A phenylalanine on a surface helix, just past a cysteine and a glycine, was the landmark of this binding site. The target was a glutaredoxin from an ascomycete fungus, possibly one domain of a longer protein, and the binder was a nanobody, numbered here sequentially along its chain.

The target sequence was: MTMLPICLLSTEVKAAIDKAVASAPVVLFMKGTPETPQCGFSRASIQILGLQGVDPKKFTAFNVLEDPELRQGIKEYSDWPTIPQLYVEKEFIGGCDILMSMHQNGELAKLLAEKGVLVTGEPETEK

The starting nanobody was: QVQLQESGGGLVQAGGSLRLSCAASGNIDSDDVMGWYRQAPGKEREFVAAIDDKGETIYADSVKGRFTISRDNAKNTVYLQMNSLKPEDTAVYYCASITNRYWGQGTQVTVSS

The predicted pose of the binder on its target:
């Protein structure tokens, strides 16, 4: 259909991304997986989130290399041309350059603490 | 322990070029992302460029096409080639080991109009 927007996201792909960004309080779209990152910027992003103490129970990553429509769609969804991309409580925070700047200046630590997504030390479930 | 030392700054005419170097000593993780930041008088420090362990790069929009970051792992050195310099590029330039949050002391770049 010539009625489809040029360089715009399909309704189906947008709905899938909406669901993905809502799947956890902290969502990272990356190349590879947290266990096996496939580029240095994705690796740095995972390392930074780990250093900040993000609770793994509140974190989900999506590997865009498994899904070309996701890889392209997430760039249009955020209007941001690169991977990785960080979302917190469904809000796009930034790509790797913004994440690195916020890490260096302490703003990332403040944001994550305010959102209550950091590990607090004790398990949530008593043993 | 990591120490970063910048060099190559100076005074240059608009349209000119400079090449900054960042020599690292100590145990730099070869997987680390290295980068350059700058801080102009009265402004917050801003991102300029970064390079990962495999040579992939990202740049701030304000420097794309004019600046090139590179690294020489054998010399433990990161470079910033700055071409087509503008007075707005005047700043102290800092090298950084990004994941580990190490900073250099900074090198002044002044671009005269």
């Amino acid at each position: 259909m010539t009625m489809l927007p040029i360089c715009l996201l399909s309704t189906e792909v947008k709905a899938a991304i909406d669901k993905a960004v809502a799947s956890a309080p902290v969502v990272l779209f990356m190349k590879g997986t947290p266990e096996t990152p496939q580029c240095g910027f994705s690796r740095a992003s995972i390392q930074i989130l780990g250093l900040q103490g993000v609770d793994p129970k509140k974190f989900t990553a999506f590997n865009v290399l498994e899904d070309p429509e996701l890889r392209q769609g997430i760039k249009e969804y955020s209007d941001w041309p690169t991977i990785p991309q960080l979302y917190v409580e469904k809000e796009f925070i930034g790509g790797c350059d913004i994440l690195m700047s916020m890490h260096q200046n302490g703003e990332l630590a403040k944001l994550l603490a305010e959102k209550g997504v950091l590990v607090t030390g004790e398990p949530e479930t008593e043993k | 322990q990591v120490q970063l030392q910048e060099s190559g700054g100076g005074l240059v005419q608009a349209g000119g070029s400079l090449r900054l170097s960042c020599a690292a000593s100590g145990n730099i993780d070869s997987d680390d992302v290295m980068g350059w930041y700058r801080q102009a008088p009265g402004k917050e420090r801003e991102f300029v460029a970064a390079i990962d362990d495999k040579g992939e790069t990202i740049y701030a929009d304000s420097v794309k096409g004019r600046f090139t970051i590179s690294r020489d792992n054998a010399k433990n050195t990161v470079y910033l080639q700055m071409n087509s310099l503008k007075p707005e590029d005047t700043a102290v330039y800092y090298c950084a080991s990004i994941t580990n949050r190490y900073w250099g002391q900074g090198t002044q770049v002044t671009v005269s109009s």

All the structures and changes in binding were a model's predictions, and none was observed in an experiment.

At the start, the nanobody's CDR1 and CDR2 loops gathered around the target's Gly40, Phe41 and Arg43. CDR3 and several framework residues lay against the target's Gln47 and a helical stretch from Asp97 to Gln104. Each mutant was built on the best design so far, the current lead, and compared with it. Every swap was in the nanobody.

The first mutant had isoleucine in place of Val33, a CDR1 residue resting on the target's Gly40 and Phe41, and glutamine in place of Lys54, a CDR2 residue with no steady contact. The pair was predicted to be harmless but no help, so it was not kept. Ile33 reached further, to the target's Ala44 and Met100, while Gln54 found no lasting partner. The extra contacts brought no evident benefit.

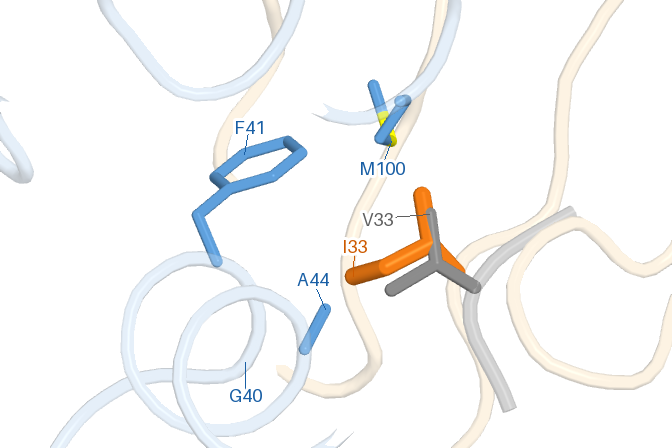
Isoleucine (orange) in place of Val33 (gray), with the target's Gly40, Phe41, Ala44 and Met100 in blue. Dashes in these pictures mark polar contacts in a single prediction; the description keeps to bonds found in a majority of the models.

In CDR3 came glutamate in place of Ala96, which had no steady contact, and glycine in place of Arg101, which lay against the target's His103 and hydrogen-bonded to it. This mutant was inferior by the score, and the model could not place it with confidence. Losing the arginine's contacts may have mattered, as may the added negative charge.

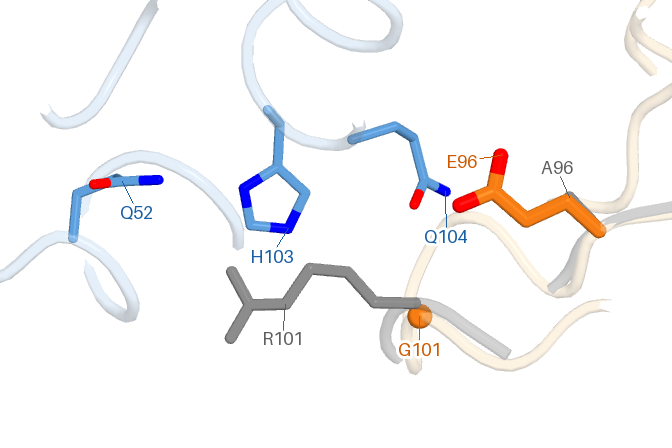
Glycine in place of Arg101 and glutamate in place of Ala96, overlaid on the earlier pose near the target's Gln52, His103 and Gln104.

Next were isoleucine in place of Asp52 and serine in place of Thr99. The aspartate, in CDR2, touched the target's Gly40 and Phe41 and hydrogen-bonded to the Gly40 backbone; the threonine, in CDR3, leaned on the target's Gln47. The combination was predicted to be very harmful, with no reliable pose. Isoleucine's side chain cannot hydrogen-bond and serine lacks threonine's methyl group, so either could have contributed.

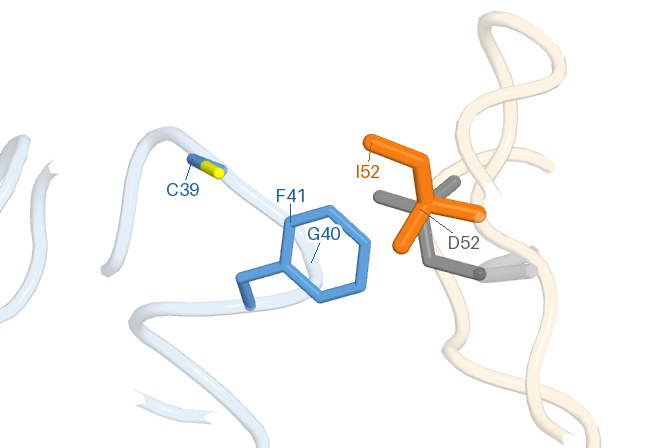
Isoleucine in place of Asp52, beside the target's Cys39, Gly40 and Phe41.

One mutant carried only lysine in place of Ile58, the CDR2 residue that sat against the target's Phe41 and Asp97. By the score it was inferior, and its position on the target became uncertain. A positive charge might seem suited to Asp97, but a compact, nonpolar side chain was probably the better neighbor for the Phe41 ring.

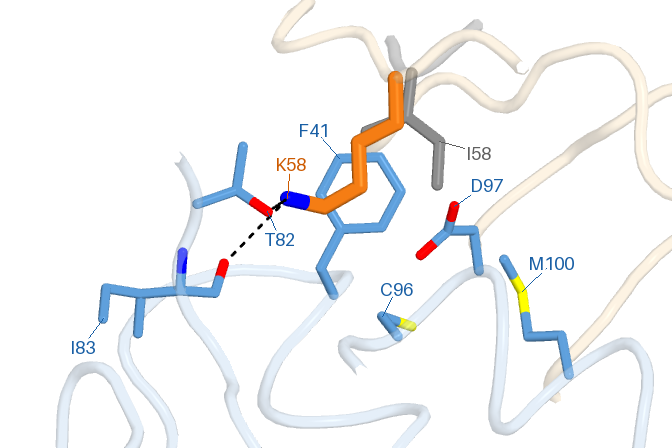
Lysine in place of Ile58, near the target's Phe41, Cys96, Asp97 and Met100.

Then came glutamate in place of Asp52, lengthening the side chain that met the target's Gly40 and Phe41. The swap was predicted to be helpful, and this mutant became the current lead. Glu52 still touched both residues, although the hydrogen bond to the Gly40 backbone was gone. The extra methylene may have fitted better while preserving the charge, but the contacts alone did not explain the gain.

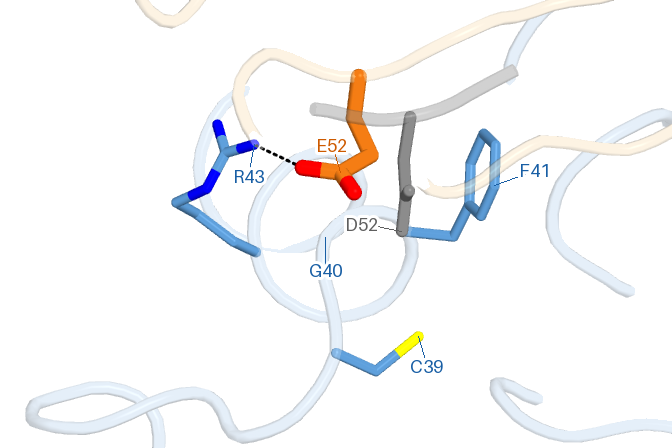
Glutamate in place of Asp52, with the target's Cys39, Gly40, Phe41 and Arg43.

On that background, histidine in place of Glu52 was paired with threonine in place of Ile98. The glutamate lay on the target's Gly40 and Phe41, while the CDR3 isoleucine pressed on the target's Met100 and made a backbone hydrogen bond to Gln104. The result was far inferior by the score, with no trustworthy pose. Both the missing acid and the smaller, more polar partner for Met100 were possible causes.

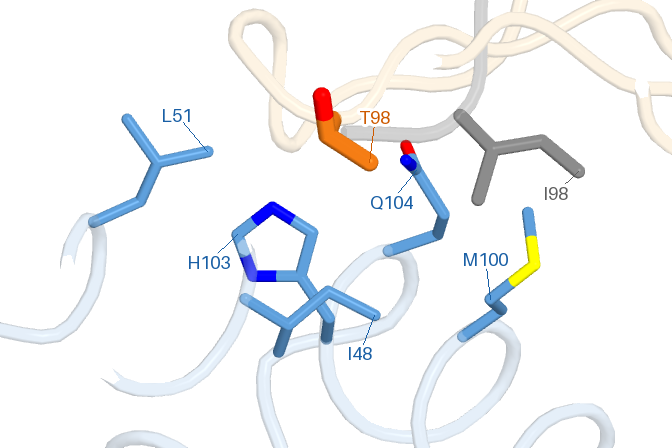
Threonine in place of Ile98, near the target's Met100, His103 and Gln104.

Another mutant combined glutamate in place of Asp53, which formed a salt bridge with the target's Arg43, and tyrosine in place of Ile58, the neighbor of the target's Phe41 and Asp97. These CDR2 swaps were predicted to do great harm, and no convincing complex emerged. The longer acid might have misaligned the salt bridge, or the ring might have crowded Phe41.

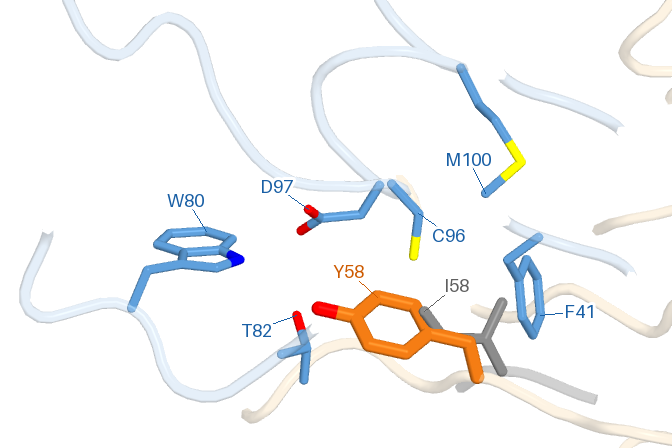
Tyrosine in place of Ile58, among the target's Phe41, Trp80, Asp97 and Met100.

Alanine in place of Ile58 trimmed that same neighbor of the target's Phe41 and Asp97 to a methyl group. Alone, it was predicted to be very harmful, leaving the pose unsettled. Together with the lysine result, this suggested that the position needed real nonpolar bulk.

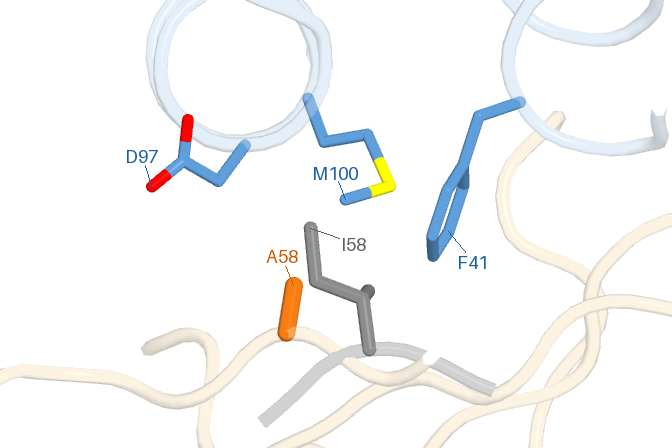
Alanine in place of Ile58, facing the target's Phe41, Asp97 and Met100.

In the current lead, the nanobody's Arg101 lay across the target's His103 and Gln104. Histidine in place of Arg101 proved inferior by the score. The new ring touched only His103, and the nanobody's Ile98 lost its backbone hydrogen bond to Gln104. A new bond from the nanobody's Lys54 to the target's Gln38 backbone did not compensate. Histidine may have lacked the reach, or the steady positive charge, of arginine.

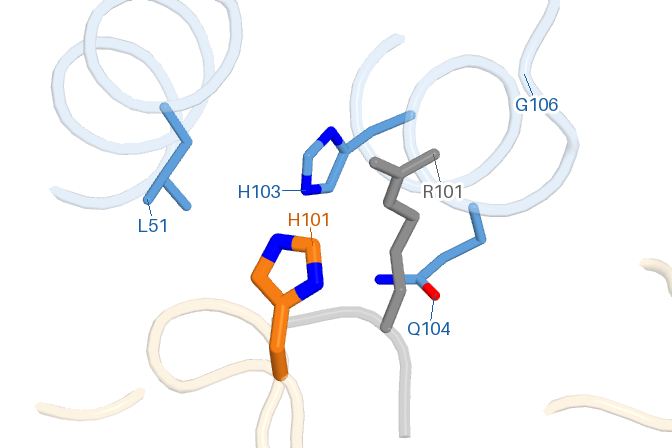
Histidine in place of Arg101, near the target's Leu51, His103 and Gln104.

Two larger side chains arrived together: leucine in place of Ala50, which touched the target's Phe41 from CDR2, and tryptophan in place of Arg101, beside the target's His103 and Gln104. They were predicted to be harmful. Leu50 added contacts with the target's Cys96 and Asp97, and Trp101 kept both of the arginine's partners. However, the nanobody's Phe47 came off the target's Met100, and its Ile98 lost the backbone bond to Gln104. The added bulk may have shifted the binder.

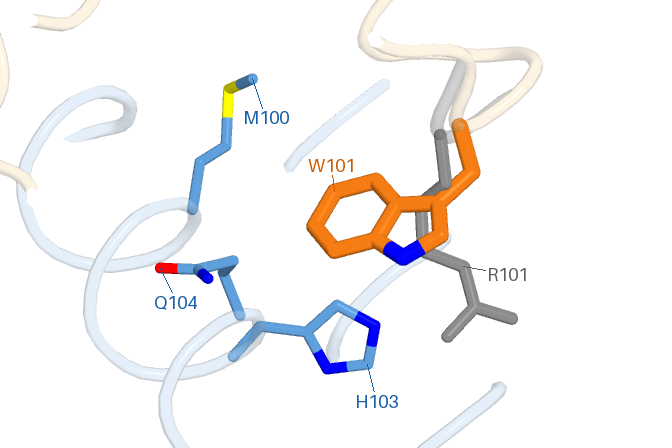
Tryptophan in place of Arg101, with the old binder overlaid on the new pose near the target's Met100, His103 and Gln104.

A further mutant had asparagine in place of Glu52, at the target's Gly40 and Phe41, and glutamine in place of Ile98, at the target's Met100 and Gln104. The score rated it far inferior, and it could not be positioned reliably. As with the earlier pair at these positions, an acid and a hydrophobic side chain vanished together, so their effects could not be separated.

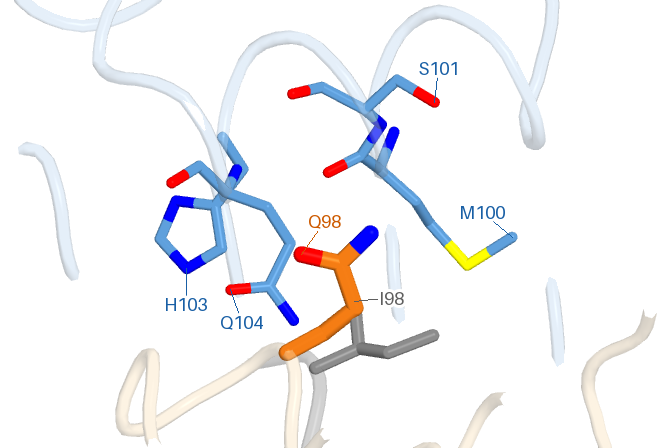
Glutamine in place of Ile98, overlaid on the earlier pose beside the target's Met100, Ser101, His103 and Gln104.

Isoleucine in place of Arg101 offered the target's His103 and Gln104 a purely nonpolar neighbor. This was predicted to be harmful. Ile101 held on to His103 but not Gln104, which suggested that a short hydrocarbon was a poor substitute for a long, charged side chain at this polar patch.

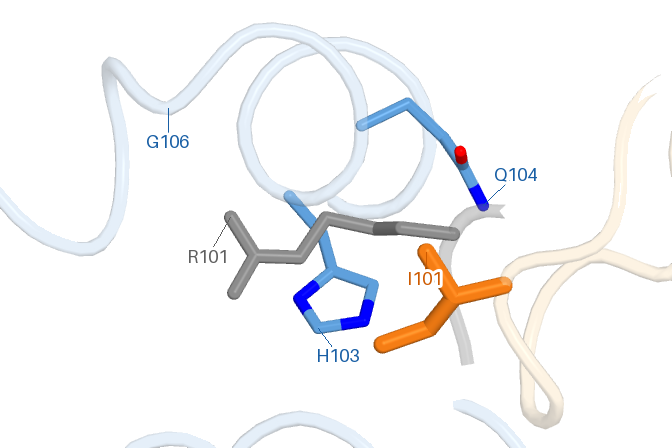
Isoleucine in place of Arg101, with the target's His103, Gln104 and Gly106.

Alanine in place of Thr57, a CDR2 residue that only grazed the target's Phe41, was tried with glycine in place of Arg101, at the target's His103 and Gln104. The mutant came out far inferior by the score, without a dependable pose. Glycine removed the arginine's side-chain contacts and may have loosened CDR3, though the threonine could also have supported its own loop.

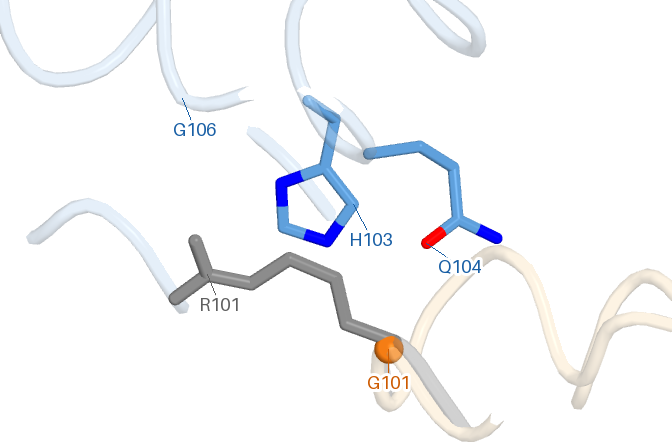
Glycine in place of Arg101, overlaid on the earlier pose near the target's His103, Gln104 and Gly106.

Tyrosine in place of Ile58, against the target's Phe41 and Asp97, returned alongside leucine in place of Ile98, against the target's Met100 and Gln104. The predicted harm was large, and the binding arrangement was again uncertain. Both mutants with Tyr58 had now fared badly, which cast suspicion on the ring, but it was never tested alone.

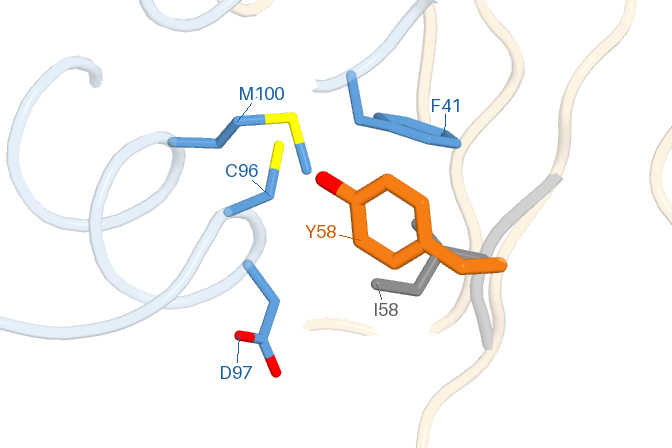
Tyrosine in place of Ile58, overlaid on the earlier pose with the target's Phe41, Cys96, Asp97 and Met100.

Asparagine in place of Arg101 set a small polar group by the target's His103 and Gln104. By the score, this mutant was inferior. Asn101 left His103 and merely brushed Gln104, although the nanobody's Lys54 again bonded to the target's Gln38 backbone. Polarity without arginine's length and charge was apparently not enough.

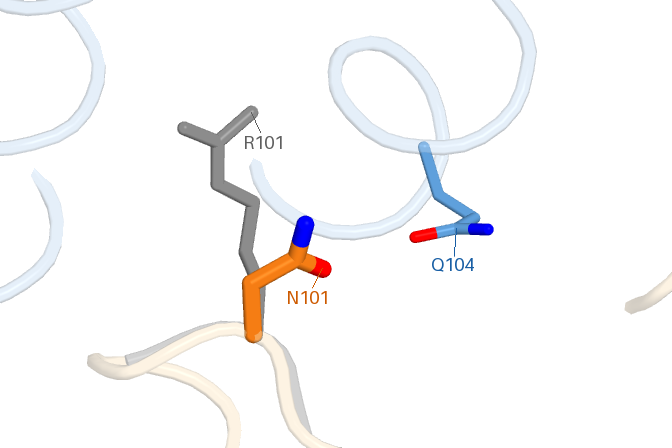
Asparagine in place of Arg101, with the old binder overlaid on the new pose beside the target's Gln104.

Next came asparagine in place of Ala50, next to the target's Phe41, with leucine in place of Arg101, next to the target's His103 and Gln104. Together they were predicted to be very harmful, and the model settled on no clear pose. An amide beside the aromatic ring may have compounded the loss of arginine.

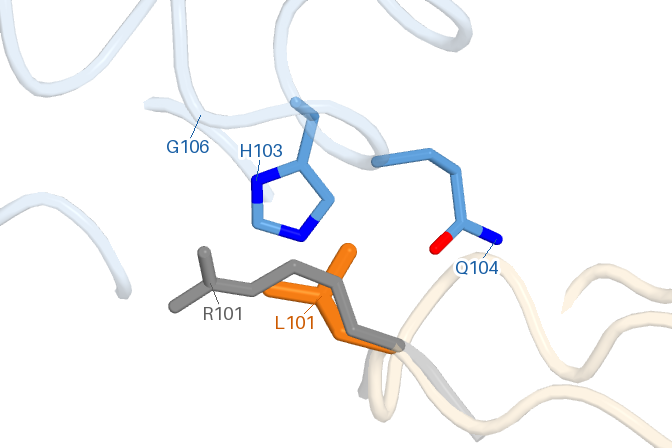
Leucine in place of Arg101, overlaid on the earlier pose near the target's His103, Gln104 and Gly106.

Another pair was aspartate in place of Glu56, which rested on the target's Phe41 from CDR2, and valine in place of Thr99, which by now made a backbone hydrogen bond to the target's His103. This mutant was far superior by the score and became the current lead. Asp56 stayed on Phe41, while Val99 kept the backbone bond and nestled against the target's Ala44, Gln47 and Ile48. The nanobody's Glu52 also gained a hydrogen bond to the Gly40 backbone. Trading a hydroxyl for a methyl plausibly suited that largely nonpolar patch, but neither swap was tested alone.

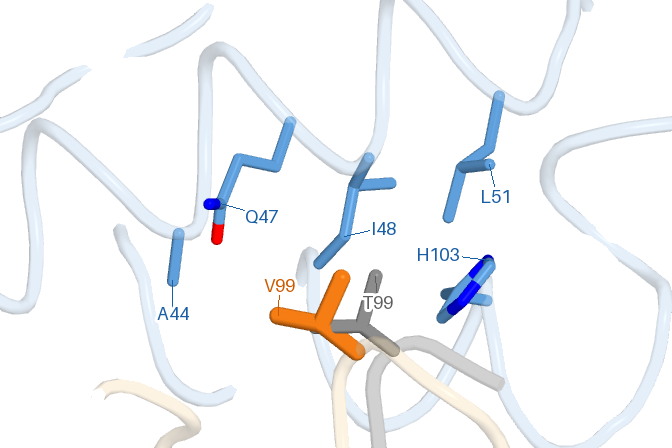
Valine in place of Thr99, among the target's Ala44, Gln47, Ile48, Leu51 and His103.

Methionine in place of Val99 then lengthened the side chain lying on the target's Ala44, Gln47 and Ile48. It was predicted to be very harmful. Met99 kept Ala44 and Ile48 but lost Gln47 and the backbone bond to His103. The nanobody's Glu52 and Ile98 also lost their hydrogen bonds to the target's Gly40 and Gln104. The patch seemed to need a compact shape as well as nonpolar character.

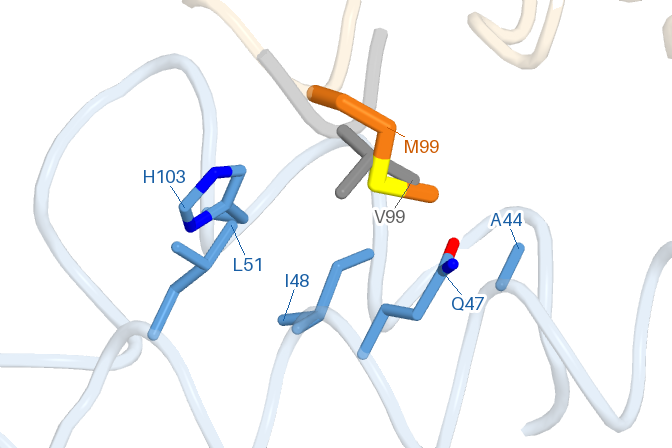
Methionine in place of Val99, with the target's Ala44, Gln47, Ile48, Leu51 and His103.

Phenylalanine in place of Asp31, a CDR1 residue with a backbone hydrogen bond to the target's Arg43, was combined with alanine in place of Ile58, at the target's Phe41 and Asp97. The score put this mutant far below the current lead. Phe31 lay against Arg43 without the hydrogen bond, Ala58 touched only Phe41, and the nanobody's Ile98 no longer pressed on the target's Gln104. Ala58 had been damaging alone, so the phenylalanine's share was unclear.

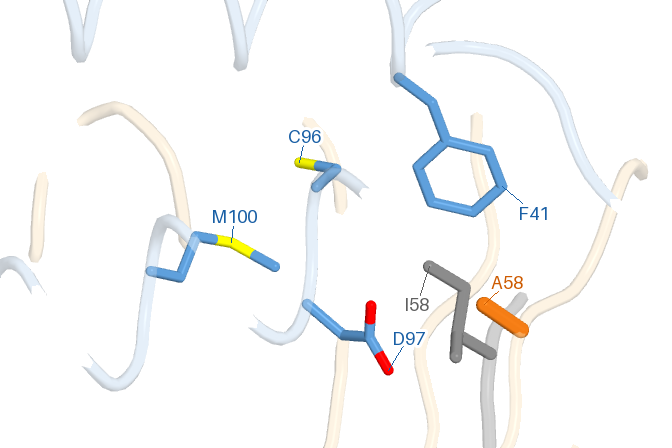
Alanine in place of Ile58, near the target's Phe41, Cys96, Asp97 and Met100.

The best design overall therefore carried glutamate in place of Asp52, aspartate in place of Glu56 and valine in place of Thr99. It was far superior to the start by the score, and its predicted interface was moderately confident.

Its sequence was: QVQLQESGGGLVQAGGSLRLSCAASGNIDSDDVMGWYRQAPGKEREFVAAIEDKGDTIYADSVKGRFTISRDNAKNTVYLQMNSLKPEDTAVYYCASIVNRYWGQGTQVTVSS

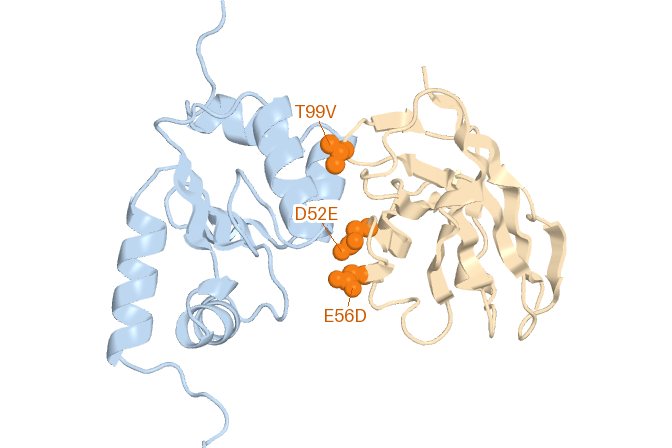
The final complex, with the target in pale blue, the nanobody in pale orange and the side chains that differ from the start as orange spheres.

For this target, the predictions favored a close fit around Phe41, supplied by the nanobody's Val33, Glu52, Asp56 and Ile58. Position 58 did best with isoleucine's nonpolar bulk, and position 52 with glutamate, which in the best design bonded to the target's Gly40 backbone. The nanobody's Asp31 and Asp53 held the target's Arg43, the latter through a salt bridge.

In CDR3, the predictions favored isoleucine at 98 against the target's Met100, a compact valine at 99 against Ala44, Gln47 and Ile48, and a long, charged arginine at 101 against His103. The nanobody's framework residues Tyr37, Phe47 and Trp103 completed the interface but were never varied.

The clearest things to avoid, by the predictions, were alanine or lysine at 58, methionine at 99, and shorter side chains at 101. Tyrosine at 58, larger residues at 50, non-acidic residues at 52 and replacements for Ile98 also fared poorly, though only alongside other swaps. The modelled gains came from small adjustments that kept a side chain's charge or shape.